The starting design is an 87-residue helical minibinder that lies against a helix and a strand of its target, a bacterio-opsin activator domain-containing protein from Halococcus sediminicola.

Target sequence: METVVTARVPATEFALSTTFEMLPDMEAAVDPIIESGDETATPVVRVRGGDRDALDDAFAADPSVECASPLSSQGAEDACSYRVDWSDDVYRVLNTLTAANGRILNIRGQQARWRFQLLYPRRENLLEAHEHWTEQGVTVDIERIHEADGRPSTDAGFTGT

Starting binder sequence: MSLKEYLKKLRKLKKKRPLSPKDYRVFAQAINLYRLLYEEEYGDPDDLEEFEEILEEFFEENPEIKKAYEEYMKEREKEEKKEKKKK

In silico complex, binder last:
């Protein structure tokens, strides 16, 4: 039985802590495609609650961002997309969360806090992952656990866009 | 690893080195993870008798961890109330 987990990680331990300080109303969504047959895929970040110039300044000041390149964004006026080259520490956290065959389904950030939706094949995998992120010193605050037979959650999952 | 095995590991860590405030918060979060797993397995908070019995013995020996857990649970409840009000 698959285990779906909603967890929070502080931005100071993941990404964009400085950016959230400079843009307190910012909302971010990180594309969870970490690998697609290539070990070095760079995540795309969609951002709301800041204009292009403010985002450029914030990313430049943020030590979790090595480089950020705006993507050509058609149509969506209030959202900006960036190709972000993260620091090694950001990638280390992502790899920590996917330990024990975990998969990241969703990454959303707001108010200096990141919310992850994670999928583990069994509860034993979640317990192994917990031991691993404890050893790595990552603060992972589990909000909710659902055990499911592979069906997407319809009640407790996303609250919408 | 079972809750009893995890708590045995914590006893060993506490004797091995000084513990920081971050360590206590991690322990509190881990204990809550086991609480959530017990709730999911039994489906009702009233079926948490085993969890509470195991923790009571541990907390008597480790009052500082008990304090950290109680503070964490209080913060968690406060945050849940904030999120409901924002909706």
């Amino acid at each position: 039985m698959e285990t779906v987990v909603t967890a929070r990680v502080p931005a100071t331990e993941f990404a964009l802590s400085t950016t959230f300080e400079m843009l307190p109303d910012m909302e971010a969504a990180v594309d969870p495609i970490i690998e697609s047959g290539d070990e070095t895929a760079t995540p795309v970040v969609r951002v709301r609650g800041g204009d292009r110039d403010a985002l450029d300044d914030a990313f430049a000041a943020d030590p979790s961002v090595e480089c950020a390149s705006p993507l050509s964004s058609q149509g969506a006026e209030d959202a900006c997309s960036y190709r972000v080259d993260w620091s090694d520490d950001v990638y280390r956290v992502l790899n920590t969360l996917t330990a024990a065959n975990g998969r990241i389904l969703n990454i959303r950030g707001q108010q200096a806090r990141w919310r992850f939706q994670l999928l583990y094949p069994r509860r034993e995998n979640l317990l192994e992952a917990h031991e691993h992120w404890t050893e790595q010193g990552v603060t992972v605050d589990i909000e909710r656990i659902h055990e499911a037979d592979g069906r997407p959650s319809t009640d407790a999952g996303f609250t919408g866009t | 690893m079972s809750l009893k095995e995890y708590l045995k590991k914590l006893r060993k860590l506490k004797k091995k080195r000084p513990l920081s405030p971050k360590d206590y918060r991690v322990f509190a979060q881990a204990i809550n993870l086991y609480r959530l797993l017990y709730e999911e397995e039994y489906g009702d908070p009233d079926d948490l008798e085993e969890f509470e019995e195991i923790l009571e013995e541990f907390f008597e020996e480790n009052p500082e961890i008990k304090k950290a857990y109680e503070e964490y649970m209080k913060e968690r409840e406060k945050e849940e109330k904030k999120e409901k009000k924002k909706k």

All structures and binding effects described here are computed, not measured. Binder helix 2 sets L33, L36 and L37 against a largely hydrophobic patch formed by target L126, L127, I142 and I145. Binder helix 4 adds polar contacts along the target's strands. Each trial changes the best binder so far, called the reference.

Trial 1 makes E79A/E83Q in helix 4, where E79 forms salt bridges with target R8 and R113, and E83 with target R115. The variant is predicted to bind worse. It has no reliable pose, plausibly because neutral side chains cannot balance these arginines, though neither change is tested alone.

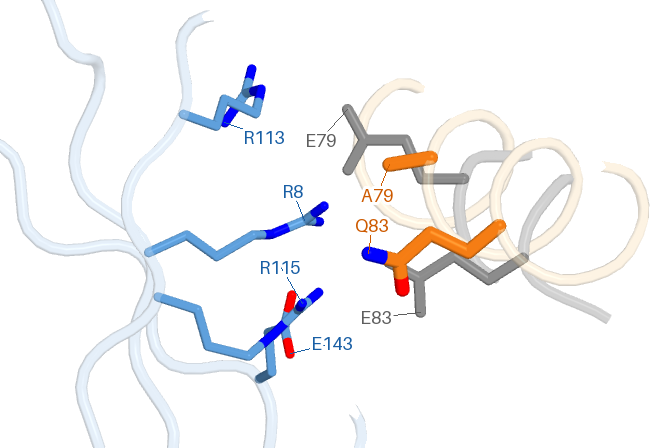
E79A/E83Q near target R8, R113, R115 and E143, with old side chains gray, new ones orange and target residues blue. Throughout, dashed lines are the polar contacts of just the one model drawn; a bond that most other predictions lack is treated as absent in the text.

Trial 2 combines L36M, at a leucine touching target I142 and I145, with E83P, at the partner of target R115. The modelled interaction is essentially unchanged, and the reference stays. M36 covers the same isoleucines, while P83 makes no lasting contact. The bridge to R115 thus seems dispensable, hinting that E79A mattered more in trial 1.

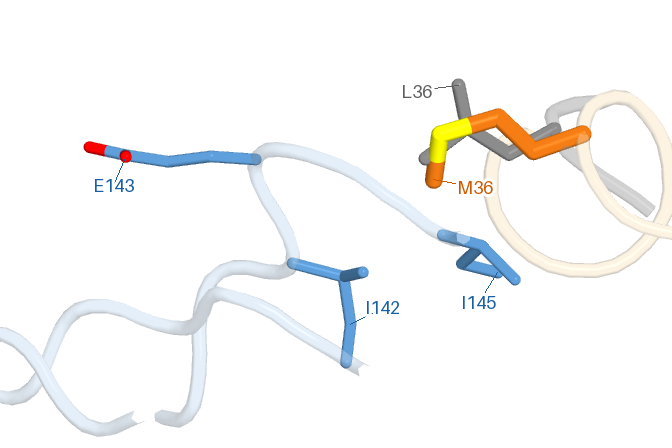
L36M beside target I142, E143 and I145.

Trial 3, Y72L, replaces a helix 4 tyrosine that rests on target D141 and hydrogen-bonds to it. The modelled interaction gets weaker. No dependable pose emerges, perhaps because leucine offers neither the hydroxyl nor the ring's reach.

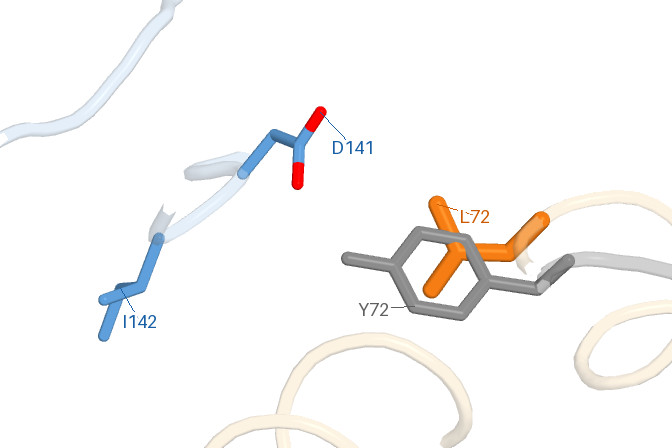
Y72L beside target D141 and I142.

In trial 4, L37F alters a leucine lying against target R123, L127 and I145. This design is predicted to bind better and becomes the reference. F37 keeps R123 and L127, and its broad ring probably suits their nonpolar carbons. The pose also shifts: binder R25 gains a salt bridge to target D141 and binder K22 a hydrogen bond to target T139, while binder E40 loses its backbone bond to target E147.

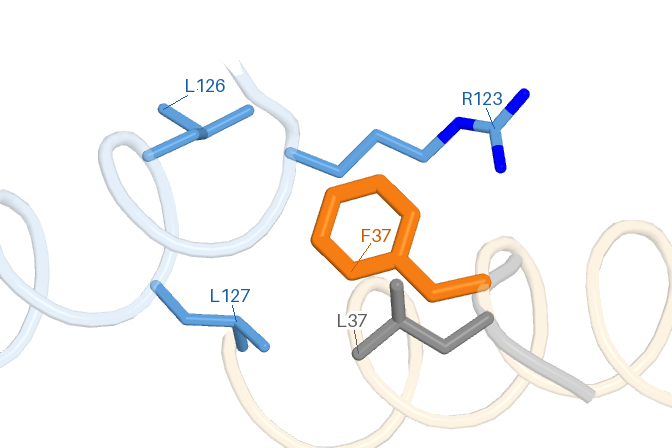
L37F with target R123, L126 and L127, the old binder laid onto the new pose.

Trial 5 tests R25L in helix 2, where the arginine pairs with target D141 but also lies near the like-charged target R8. Binding is predicted to be worse. L25 makes no steady contact, and in the shifted pose binder Q29 loses hydrogen bonds to target D141 and I142. The salt bridge apparently outweighs the repulsion.

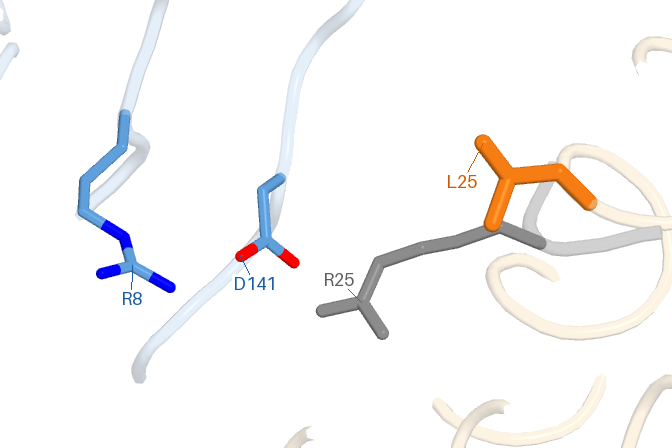
R25L near target R8 and D141.

Trial 6 changes the same partner of target D141 with R25H. The modelled interaction gets weaker. The binder moves, and H25 only grazes target T139. Histidine, shorter and mostly neutral, seems no more able than leucine to replace the arginine's charge.

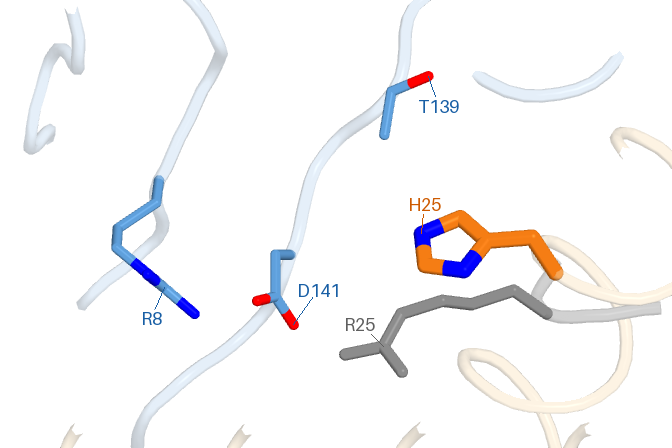
R25H near target R8, T139 and D141.

Trial 7 makes A30Y/Y72T. Binder A30 just brushes target H130, and Y72 now rests on target I142 and bonds to its backbone. The pair is predicted to bind far worse, with no reliable pose. A bulky Y30 may crowd the target helix, and T72 may fall short of the strand, but their effects cannot be separated.

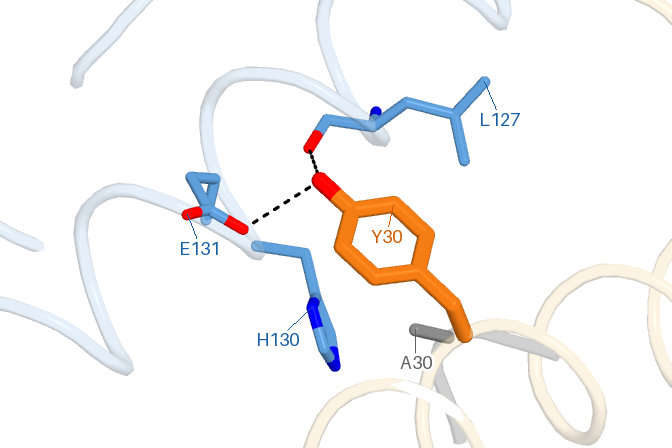
A30Y beside target L127, H130 and E131.

Trial 8 is F37M/E40D. F37 lies on target R123 and L127, while E40, in the following loop, pairs with R123 near the like-charged target E147. The modelled interaction gets much weaker, and the binder finds no settled placement. Losing the ring or shortening the acid could each be responsible.

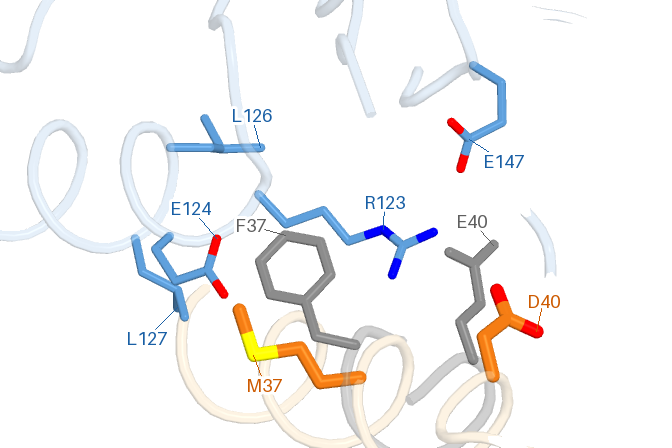
F37M/E40D laid onto the earlier pose, with target R123, E124, L126, L127 and E147.

Trial 9, E50D, shortens a helix 3 residue that has no steady target contact. The variant is predicted to bind worse. D50 is also out of contact, yet the pose shifts and binder K22, V26 and Q29 lose hydrogen bonds. Direct contacts do not explain why.

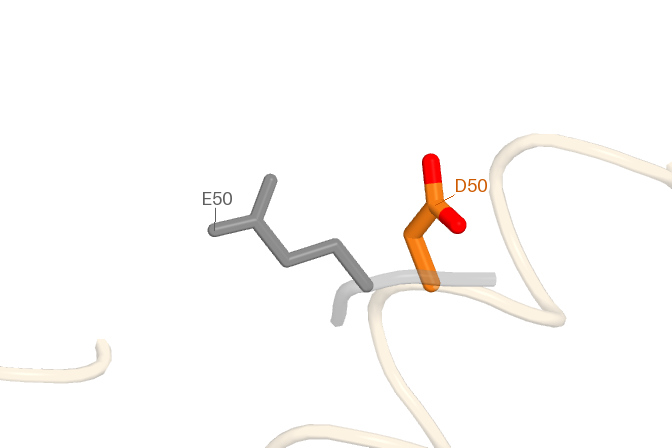
E50D, the old binder laid onto the new pose, with no target residue close enough to draw.

Trial 10 introduces L33H where the leucine sits among target L126, L127, H130 and I142. The modelled interaction gets weaker. H33 hydrogen-bonds to target H130 and the I142 backbone, but leaves both target leucines as the binder shifts. The new bonds probably do not repay the lost hydrophobic packing.

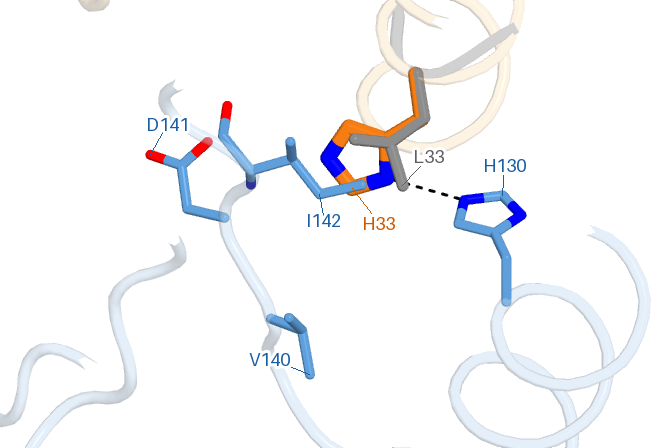
L33H with target H130, V140, D141 and I142, the old binder laid onto the new pose.

In trial 11, E79R reverses the charge of a glutamate that, in this reference, pairs with target R144 and lies against target E143. The design is predicted to bind worse. R79 bridges to target D141, while binder R25 and Q29 lose their bonds to it, so the new pairing may simply displace existing ones.

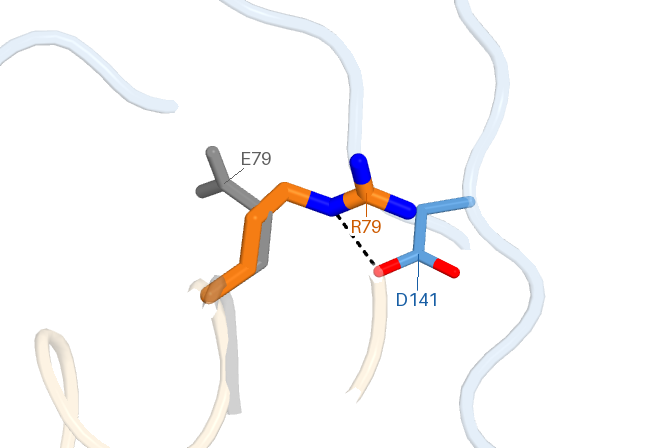
E79R with target D141, the old binder laid onto the new pose.

Trial 12, Q29N, shortens a helix 2 glutamine that touches target H130 and hydrogen-bonds to target D141 and the backbone of V140 and I142. The modelled interaction gets far weaker, leaving no trustworthy pose. Asparagine keeps the amide but, one carbon shorter, probably cannot carry it to the strand.

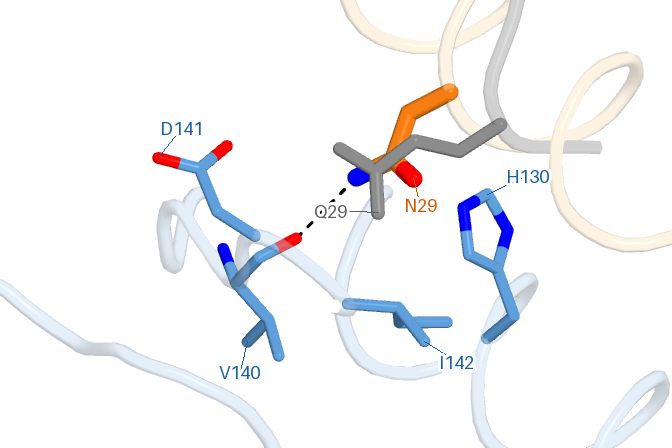
Q29N among target H130, V140, D141 and I142.

Trial 13 makes L33Y/F37M, at residues that together cover target R123, L126, L127, H130 and I142. The combination is predicted to bind much worse. No reliable pose results. Burying a tyrosine hydroxyl may be costly, and F37M recurs from trial 8, but neither change is isolated.

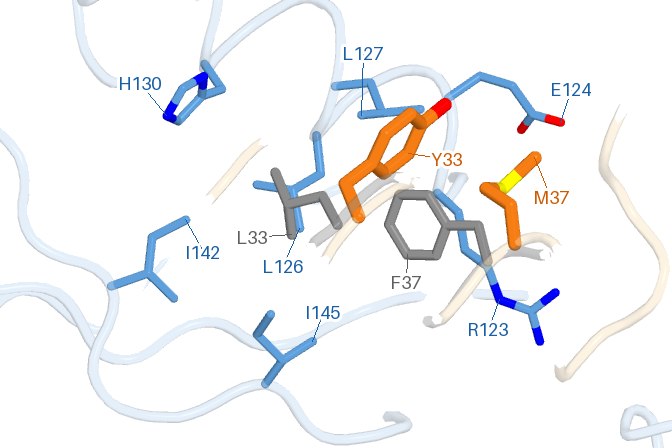
L33Y/F37M laid onto the earlier pose, with target R123, L126, L127, H130, I142 and neighbors.

Trial 14 pairs L33F, at the leucine touching target L126, L127, H130 and I142, with D46E, at a helix 3 residue without steady contact. The modelled interaction gets stronger, and both changes enter the reference. F33 keeps the leucine's partners and adds target I145, while E46 stays out of contact. In the shifted pose, binder N32 bonds to the target I142 backbone and binder R25 loses its bridge to target D141. Fuller hydrophobic packing is a likely reason, although D46E may contribute.

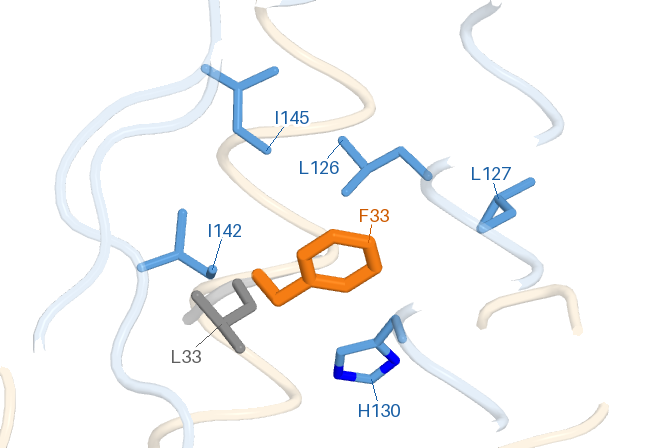
L33F with target L126, L127, H130, I142 and I145, the old binder laid onto the new pose.

Trial 15 makes E40D alone. E40 now touches target I145 and H146 and bonds to the backbone of the like-charged target E147. The variant is predicted to bind better and becomes the reference. D40 remains near E147 but forms a salt bridge with target R123, which the shorter acid seems well placed to meet here. This casts suspicion on F37M in trial 8, though that reference differed.

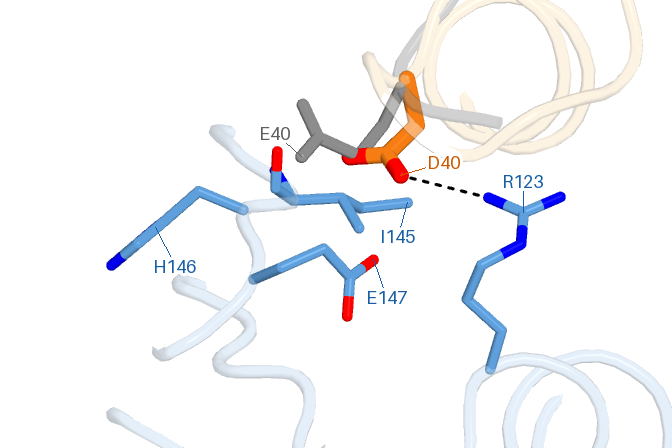
E40D near target R123, I145, H146 and E147.

Trial 16, F37N, replaces the ring lying on target R123, L126 and L127. The modelled interaction gets far weaker. The binder has no dependable pose, presumably because a small polar amide cannot cover the surface that leucine or phenylalanine does.

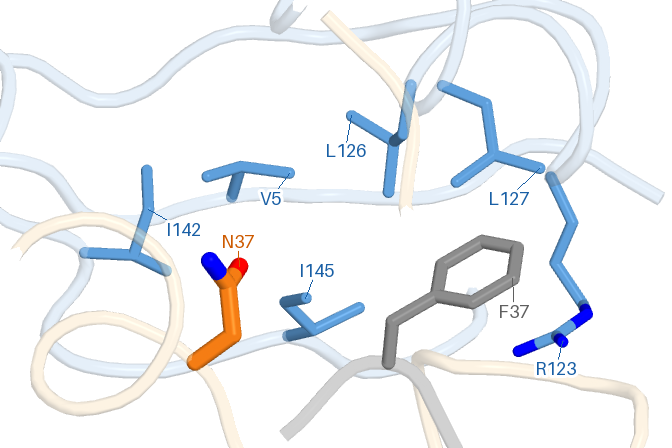
F37N laid onto the earlier pose, with target R123, L126, L127, I142, I145 and V5.

The best design is that of trial 15, carrying L33F/L37F/E40D/D46E. It is predicted to bind far better than the start, and its interface is modelled with confidence.

Final binder sequence: MSLKEYLKKLRKLKKKRPLSPKDYRVFAQAINFYRLFYEDEYGDPEDLEEFEEILEEFFEENPEIKKAYEEYMKEREKEEKKEKKKK

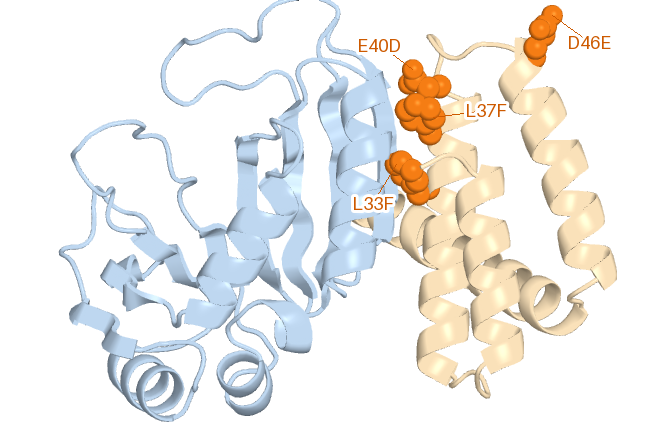
The final complex, with the target pale blue, the binder pale orange and the side chains that differ from the start as orange spheres.

For this target, the predictions favor large nonpolar side chains over L126, L127, I142 and I145: phenylalanine at binder positions 33 and 37, with leucine or apparently methionine at 36. Around this core they favor aspartate at 40 facing target R123, glutamine at 29 and tyrosine at 72 beside target D141, and glutamate at 79 facing target R8 and R113. Arginine is preferred at 25 in the pose where it reaches target D141, while position 83 appears tolerant. The predictions disfavor polar residues at 33 and 37, shorter side chains at 29 and 72, and a positive charge at 79. Methionine at 37 and tyrosine at 30 or 33 are suspect, although each appears only alongside another change.